Engineer: The target is a DUF1748-domain-containing protein from Agaricomycetes incertae sedis.

Target sequence: MLGTLIHWGIDAVLLSAFLAGIRRTTGLTPKLSDVPNKDVRQLLRSYLEFGEYIFDFAVVIFGRSTSFERRS

Starting nanobody: QVQLQESGGGLVQPGGSLRLSCAASGSIDDFPLLGWYRQAPGKQRELVAAIDSSGEGSYADSVKGRFTISRDNAKNTVYLQMNSLKPEDTAVYYCTALDLPLFVLYWGQGTQVTVSS

Modelled complex:
């Protein structure tokens, strides 16, 4: 039971960062205008913004790692 | 929950140095990741430095070798030492703390850094 909750938390963080990656590479992001409840819409907006922050930290942290290289 | 307050910003000539401080209202030990963002007018915000719970700093390529992030857990303070400043470093600098369980990034109010001849 506790391990399942930890997995759900990790998955949520990873999904938010994945969605940020999709937005940065393609411009595609979930359509929040279809969500009628303003509180749910704001929660989803905040979740997507959190994914952008996670992505920023990941890029900076991975940039110091010898296990990663910059390809261009 | 934590409140963050930056200080140490100002006007400096190119090539100069500044040290930013970020005082936290609570223990920074609880945050595995702390960082400094900056945002110039009309530009997107940029994470320039991050520090983990072990004290290891990581940096954006634009500031690597010039900026150093550090933390003093006893004083609940995060620092950003900025050397060899360039006009491109002009921005408002924000201290941040990442709260993974609550899915939120806490922000300070920001401190202005201006690099101009």
């Amino acid at each position: 039971m506790l391990g399942t909750l930890i997995h759900w938390g990790i998955d949520a963080v990873l999904l938010s960062a994945f969605l940020a990656g999709i937005r940065r590479t393609t411009g595609l992001t979930p359509k929040l205008s279809d969500v009628p409840n303003k509180d749910v819409r704001q929660l989803l907006r905040s979740y997507l913004e959190f994914g952008e922050y996670i992505f920023d930290f990941a890029v900076v942290i991975f940039g110091r790692s010898t296990s990663f290289e910059r390809r261009s | 929950q934590v409140q963050l307050q930056e200080s140490g910003g100002g006007l400096v000539q190119p090539g100069g140095s500044l040290r930013l401080s970020c005082a936290a209202s609570g223990s920074i030990d609880d945050f595995p990741l702390l960082g400094w963002y900056r945002q110039a007018p009309g530009k997107q915000r940029e994470l320039v430095a991050a520090i983990d719970s072990s004290g290891e700093g990581s940096y954006a390529d634009s500031v690597k070798g010039r900026f150093t992030i550090s933390r003093d857990n006893a004083k609940n303070t995060v620092y950003l030492q900025m050397n060899s400043l360039k006009p491109e470093d002009t921005a408002v600098y924000y201290c941040t703390a990442l709260d993974l369980p609550l899915f939120v990034l806490y922000w300070g109010q920001g401190t202005q850094v201006t690099v101009s001849s």

Analyst: All structures and binding effects discussed here are computed by a structure prediction model, not measured in a laboratory.

Engineer: Numbering sequentially along each chain, the first variant gives the binder isoleucine in place of Leu34, leucine in place of Ser58, methionine in place of Tyr59 and histidine in place of Leu105. What happens?

Analyst: Ser58 contacts target Val60 and Ile61 and hydrogen-bonds to Arg64, while Leu105 rests against target Tyr53 and Phe57. The other two only graze the target. Computed binding goes down sharply, leaving no reliable pose. Losing the hydrogen bond or putting polar histidine against aromatic rings could be responsible.

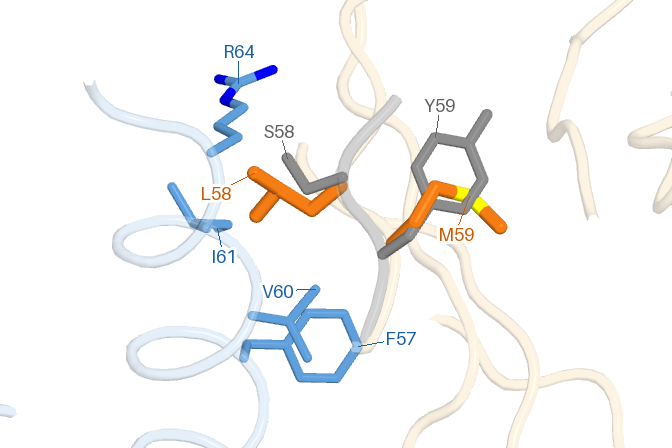
Leucine in place of Ser58 and methionine in place of Tyr59, overlaid on the earlier pose near target Val60 and Arg64, with old side chains gray, new ones orange and target residues blue. These views use one predicted model apiece and draw its polar contacts as dashes; a bond that most other predictions lack is treated as absent in the text.

Engineer: What about alanine in place of Gly57, proline in place of Phe103 and arginine in place of Val104?

Analyst: Phe103, in CDR3, nestles against target Ala12, Val13, Tyr47 and Phe50; the others make marginal contact. This variant is predicted to weaken binding greatly and has no dependable pose. Proline probably cannot cover that hydrophobic patch, and it may distort the loop.

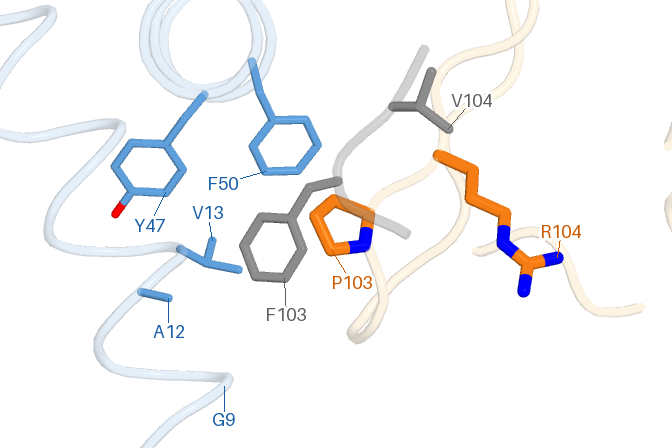
Proline in place of Phe103 and arginine in place of Val104, overlaid near target Tyr47 and Phe50.

Engineer: And isoleucine in place of Leu34 with tyrosine in place of Leu98?

Analyst: Leu34 brushes target Phe57, and CDR3's Leu98 lies against target Phe50 and Ile54. Computed binding goes far down, and the binder's placement becomes uncertain. Tyrosine may be too bulky for leucine's space.

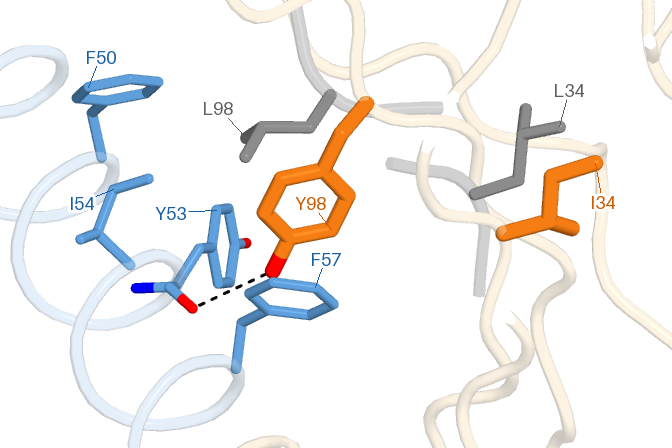
Tyrosine in place of Leu98 and isoleucine in place of Leu34, near target Phe50, Ile54 and Phe57.

Engineer: How about leucine in place of Gly35 and glutamate in place of Asp99?

Analyst: The originals only skim target Phe57 and Phe50, respectively. The pair is predicted to diminish binding severely, with no clear pose. Those faint contacts don't explain it, though position 35 may lack room for a side chain.

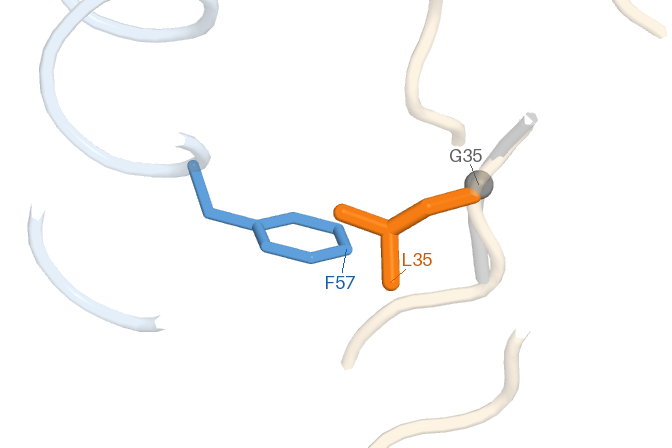
Leucine in place of Gly35, overlaid near target Phe57.

Engineer: What comes of threonine in place of Ala50, tryptophan in place of both Ser58 and Tyr59, and isoleucine in place of Leu98?

Analyst: Ala50, Ser58 and Leu98 line the target helix from Phe50 to Arg64, and Tyr59 grazes it. Computed binding goes down steeply, and no convincing complex forms. Added bulk and altered branching may spoil the fit.

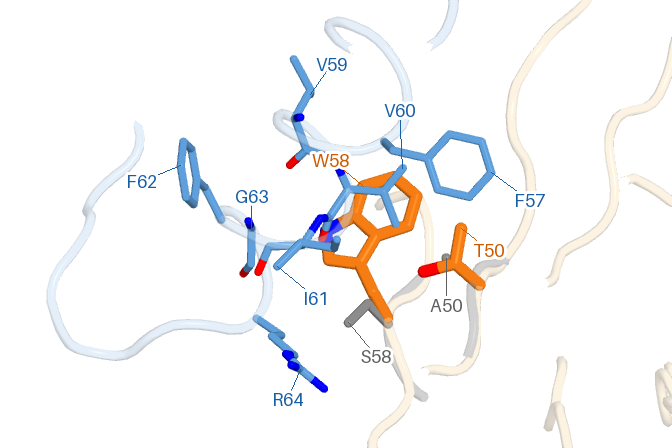
Tryptophan in place of Ser58 and threonine in place of Ala50, overlaid near target Phe57, Val60 and Arg64.

Engineer: Suppose the binder has asparagine in place of Leu33 and lysine in place of Glu56?

Analyst: Leu33, in CDR1, covers target Phe57 and Ile61, while Glu56 forms a salt bridge with target Arg64. The swaps are predicted to weaken binding greatly, leaving the pose unresolved. Asparagine offers less hydrophobic surface and lysine could repel the arginine, so either may contribute.

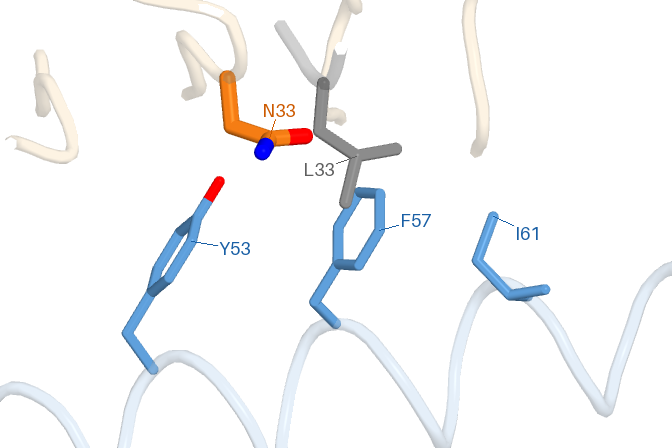
Asparagine in place of Leu33, near target Tyr53, Phe57 and Ile61.

Engineer: What if proline in place of Phe103 comes with glutamate in place of Val104?

Analyst: Phe103 occupies the patch around target Ala12 and Phe50, whose edge Val104 brushes. Again computed binding goes far down, without a reliable pose. Opposite charges at position 104 fare alike, which casts suspicion on the shared proline without isolating it.

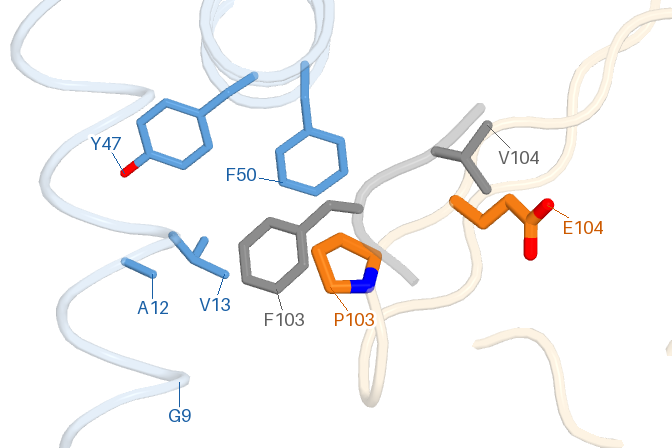
Proline in place of Phe103 and glutamate in place of Val104, overlaid near target Ala12 and Phe50.

Engineer: And glutamate in place of Asp52 with proline in place of Tyr59?

Analyst: In CDR2, Asp52 forms a salt bridge with target Arg64, and Tyr59 skims target Val60. This pair is predicted to strengthen binding, so it becomes the current lead. Glu52 merely grazes target Ile61, and Pro59 still skims Val60. The salt bridge goes, along with Ser58's Ile61 contact and the hydrogen bonds from binder Ser58 and Lys64. The contacts don't explain the gain.

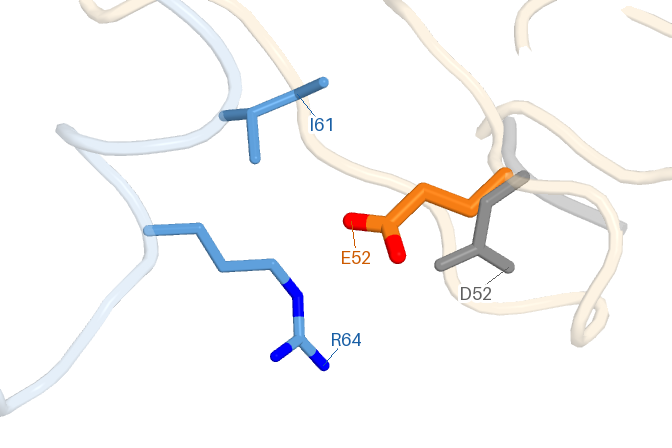
Glutamate in place of Asp52, near target Ile61 and Arg64.

Engineer: On that lead, what about lysine in place of Ser58 and serine in place of Leu98?

Analyst: Ser58 meets target Val60 and Arg64; Leu98 meets target Phe50 and Ile54. Computed binding goes down sharply. Lys58 lies against target Ile61 and Arg64, while Ser98 hardly reaches Phe50. Despite some new packing elsewhere, binder Leu33 loses target Ile61 and binder Leu105 loses target Phe57. Thinner hydrophobic coverage and positive charge near Arg64 are plausible causes.

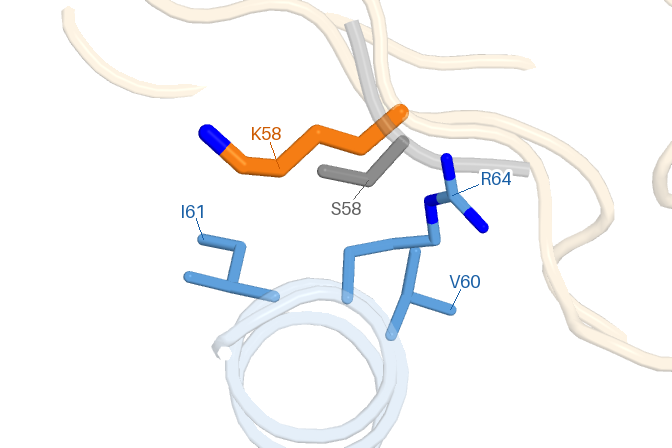
Lysine in place of Ser58, near target Val60, Ile61 and Arg64.

Engineer: How about alanine in place of Gly35, glycine in place of Ser58 and valine in place of Pro59?

Analyst: Ser58 rests on target Val60 and Arg64, while the others touch the helix lightly. The combination is predicted to diminish binding greatly, with no trustworthy pose. Crowding at position 35 or a looser CDR2 might account for it.

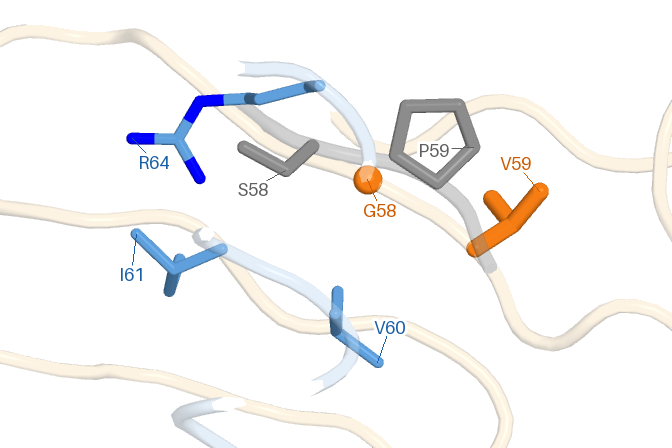
Glycine in place of Ser58 and valine in place of Pro59, near target Val60 and Arg64.

Engineer: What follows from aspartate in place of Glu52, glutamate in place of Ser54, tryptophan in place of Pro59 and tyrosine in place of Phe103?

Analyst: Glu52 and Pro59 graze the target, Ser54 has no steady partner, and Phe103 contacts target Ala12, Val13 and Phe50. Computed binding goes up, making this the current lead. Trp59 lies against target Arg64 and makes a backbone hydrogen bond with it, and binder Asp61 gains a salt bridge to the same arginine. Tyr103 covers the patch, including target Tyr47, and hydrogen-bonds to target Gly9's backbone. Asp52 and Glu54 hold no steady contacts. A better grip on Arg64 may help, though no swap is isolated.

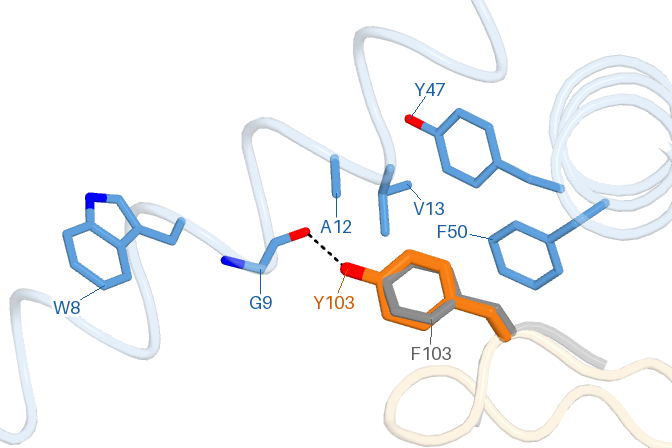
Tyrosine in place of Phe103, near target Gly9, Ala12, Tyr47 and Phe50.

Engineer: And aspartate in place of Ser58, phenylalanine in place of Leu100 and glutamine in place of Tyr103?

Analyst: Ser58 adjoins target Val60 and Arg64, Leu100 skims target Val13, Phe50 and Ile54, and Tyr103 fills the hydrophobic patch. These swaps are predicted to weaken binding severely, and no clear pose emerges. Glutamine can hydrogen-bond but probably cannot replace the ring's packing.

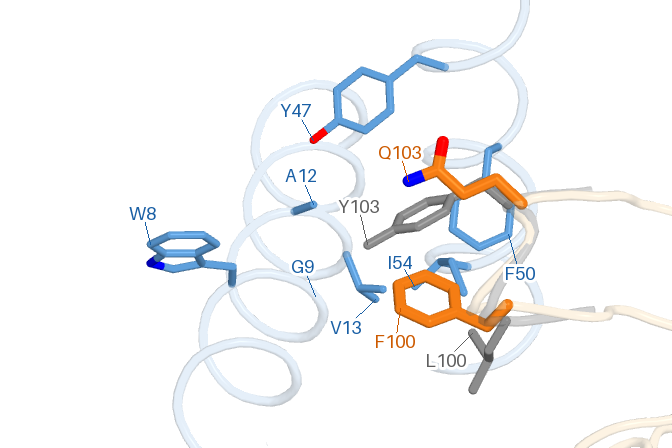
Glutamine in place of Tyr103 and phenylalanine in place of Leu100, overlaid near target Val13, Phe50 and Ile54.

Engineer: What about aspartate in place of Ser58, lysine in place of Asp99, threonine in place of Val104 and phenylalanine in place of Leu105?

Analyst: Ser58 contacts target Val60 and Arg64, Leu105 contacts target Tyr53 and Phe57, and the others brush target Phe50. Computed binding goes far down, with placement uncertain. A charge beside Val60 or an oversized ring at position 105 could be costly.

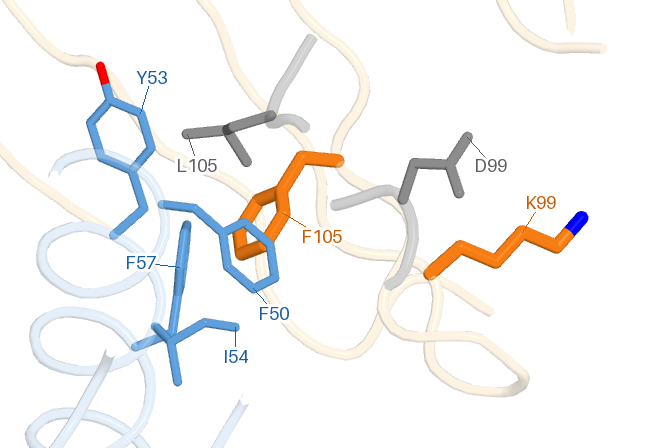
Phenylalanine in place of Leu105 and lysine in place of Asp99, near target Phe50, Tyr53 and Phe57.

Engineer: How does leucine in place of Gly35 fare with phenylalanine in place of Trp59?

Analyst: Gly35 grazes target Phe57, and Trp59 holds target Arg64. The variant is predicted to diminish binding sharply and lacks a dependable pose. Both Leu35 variants fare badly, suggesting crowding, although the smaller ring at position 59 may also matter.

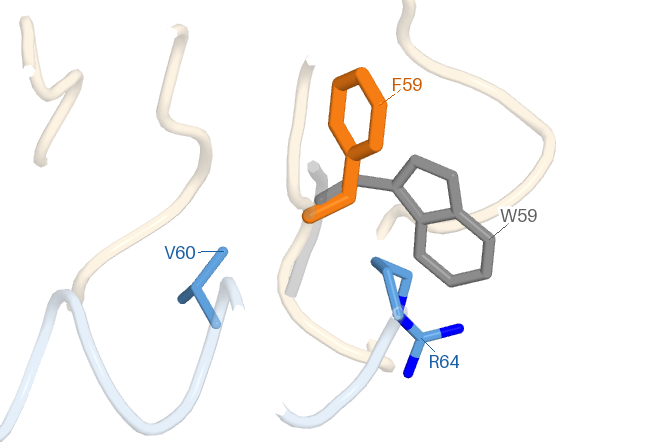
Phenylalanine in place of Trp59, overlaid near target Val60 and Arg64.

Engineer: And histidine in place of Leu34, arginine in place of Ser53 and phenylalanine in place of Tyr103?

Analyst: Leu34 brushes target Phe57, Ser53 has no steady contact, and Tyr103 sits on the patch, bonded to target Gly9. Together the swaps are predicted to boost binding, and all carry into the current lead. His34 still only brushes Phe57, and Arg53 finds no steady partner. Phe103 keeps the packing without the hydrogen bond, suggesting the hydroxyl is dispensable. The contacts leave the gain unexplained.

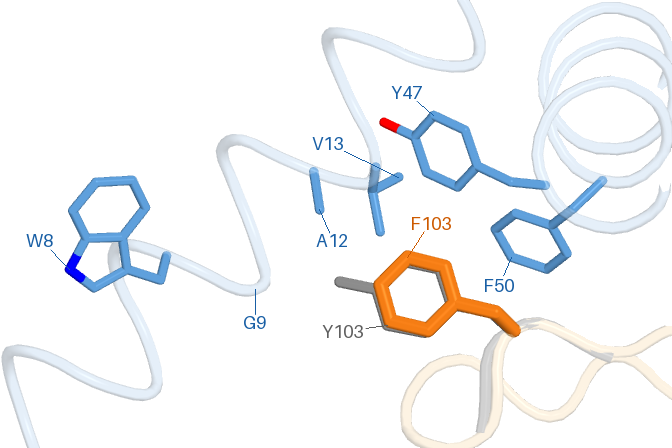
Phenylalanine in place of Tyr103, near target Gly9, Val13, Tyr47 and Phe50.

Engineer: What about asparagine in place of Gly35 and alanine in place of Leu105?

Analyst: Gly35 skims target Phe57, while Leu105 presses against that ring and target Tyr53. Computed binding goes down steeply, with no settled pose. Alanine is probably too short to cover both rings, and asparagine may crowd position 35.

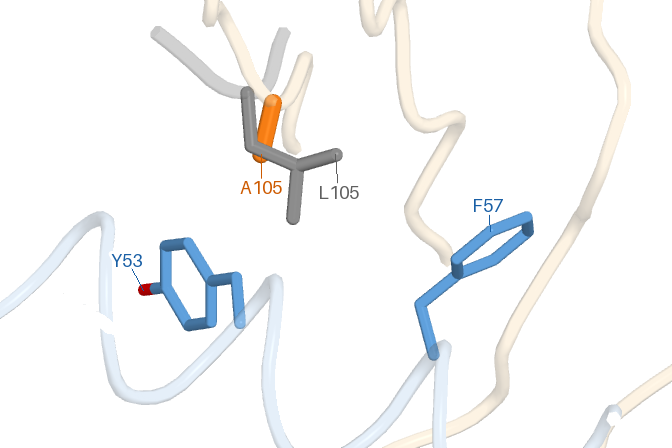
Alanine in place of Leu105, near target Tyr53 and Phe57.

Engineer: Suppose glycine in place of Ser58 accompanies tyrosine in place of Leu98?

Analyst: Ser58 touches target Val60 and Arg64, and Leu98 touches target Phe50 and Ile54. The pair is predicted to weaken binding greatly. Tyr98 keeps leucine's partners, adds target Tyr53 and Phe57, and hydrogen-bonds to Tyr53's backbone. However, Gly58 makes only faint contact, binder Leu33 loses Ile61, and binder Leu105 loses Phe57. The larger ring may gain contacts at its neighbors' expense.

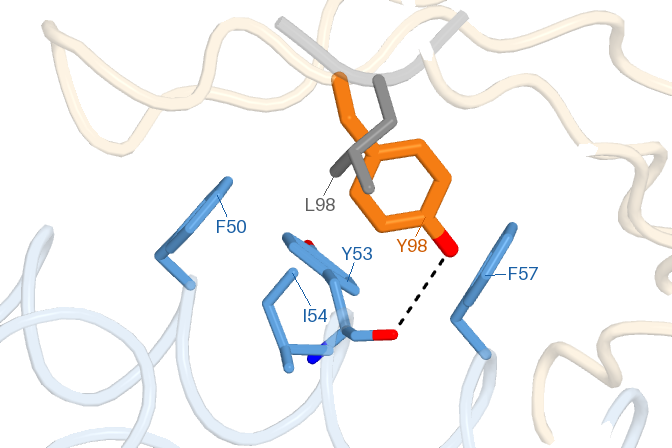
Tyrosine in place of Leu98, near target Phe50, Tyr53, Ile54 and Phe57.

Engineer: How about glutamate in place of both Thr96 and Leu105, with isoleucine in place of Phe103?

Analyst: Thr96 grazes target Phe57, Leu105 covers target Tyr53 and Phe57, and Phe103 fills its patch. Computed binding goes far down, leaving no credible pose. Burying carboxylates against aromatic rings is probably unfavorable, and isoleucine lacks phenylalanine's broad face.

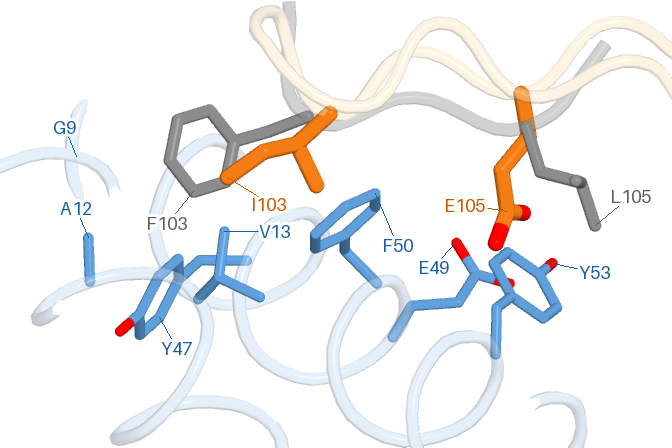
Isoleucine in place of Phe103 and glutamate in place of Leu105, overlaid near target Tyr47, Phe50 and Tyr53.

Engineer: Which design is best overall?

Analyst: The current lead, which differs from the start by His34, Arg53, Glu54 and Trp59. Together they are predicted to strengthen binding greatly, and the interface is modelled with confidence.

Final sequence: QVQLQESGGGLVQPGGSLRLSCAASGSIDDFPLHGWYRQAPGKQRELVAAIDREGEGSWADSVKGRFTISRDNAKNTVYLQMNSLKPEDTAVYYCTALDLPLFVLYWGQGTQVTVSS

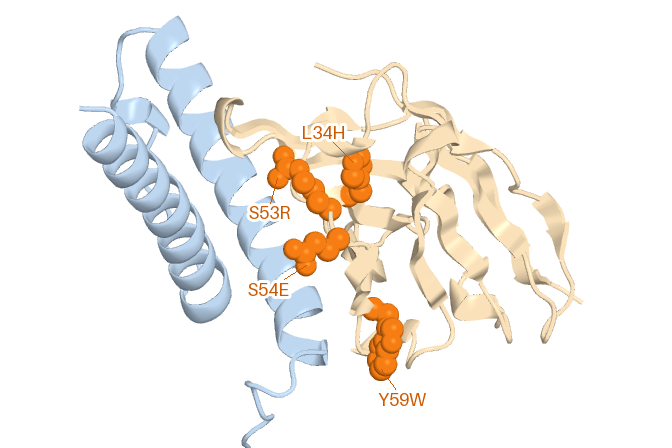
The final complex, with the target pale blue, the binder pale orange and side chains that differ from the start as orange spheres.

Engineer: What does this target want from a binder?

Analyst: The predictions favor closely fitted hydrophobic side chains along the target helix bearing Phe50, Tyr53, Ile54, Phe57, Val60 and Ile61. Binder Leu33, Leu98 and Leu105 supply them, supported by Leu47, Ala50, Leu100 and Trp107. At binder position 103, they favor phenylalanine or tyrosine against target Ala12, Val13, Tyr47 and Phe50.

Around the polar residues, the favored design has Tyr37 hydrogen-bonding to target Asp56, a small Ser58 and a broad Trp59 against target Arg64, and Asp61 pairing with target Arg64 and Arg70.

The predictions disfavor variants that add a side chain at binder Gly35, replace Ser58, remove the aromatic ring at 103, or reshape or add polarity to the leucines at 33, 98 and 105. Because the swaps all come in groups, each of these preferences remains an inference.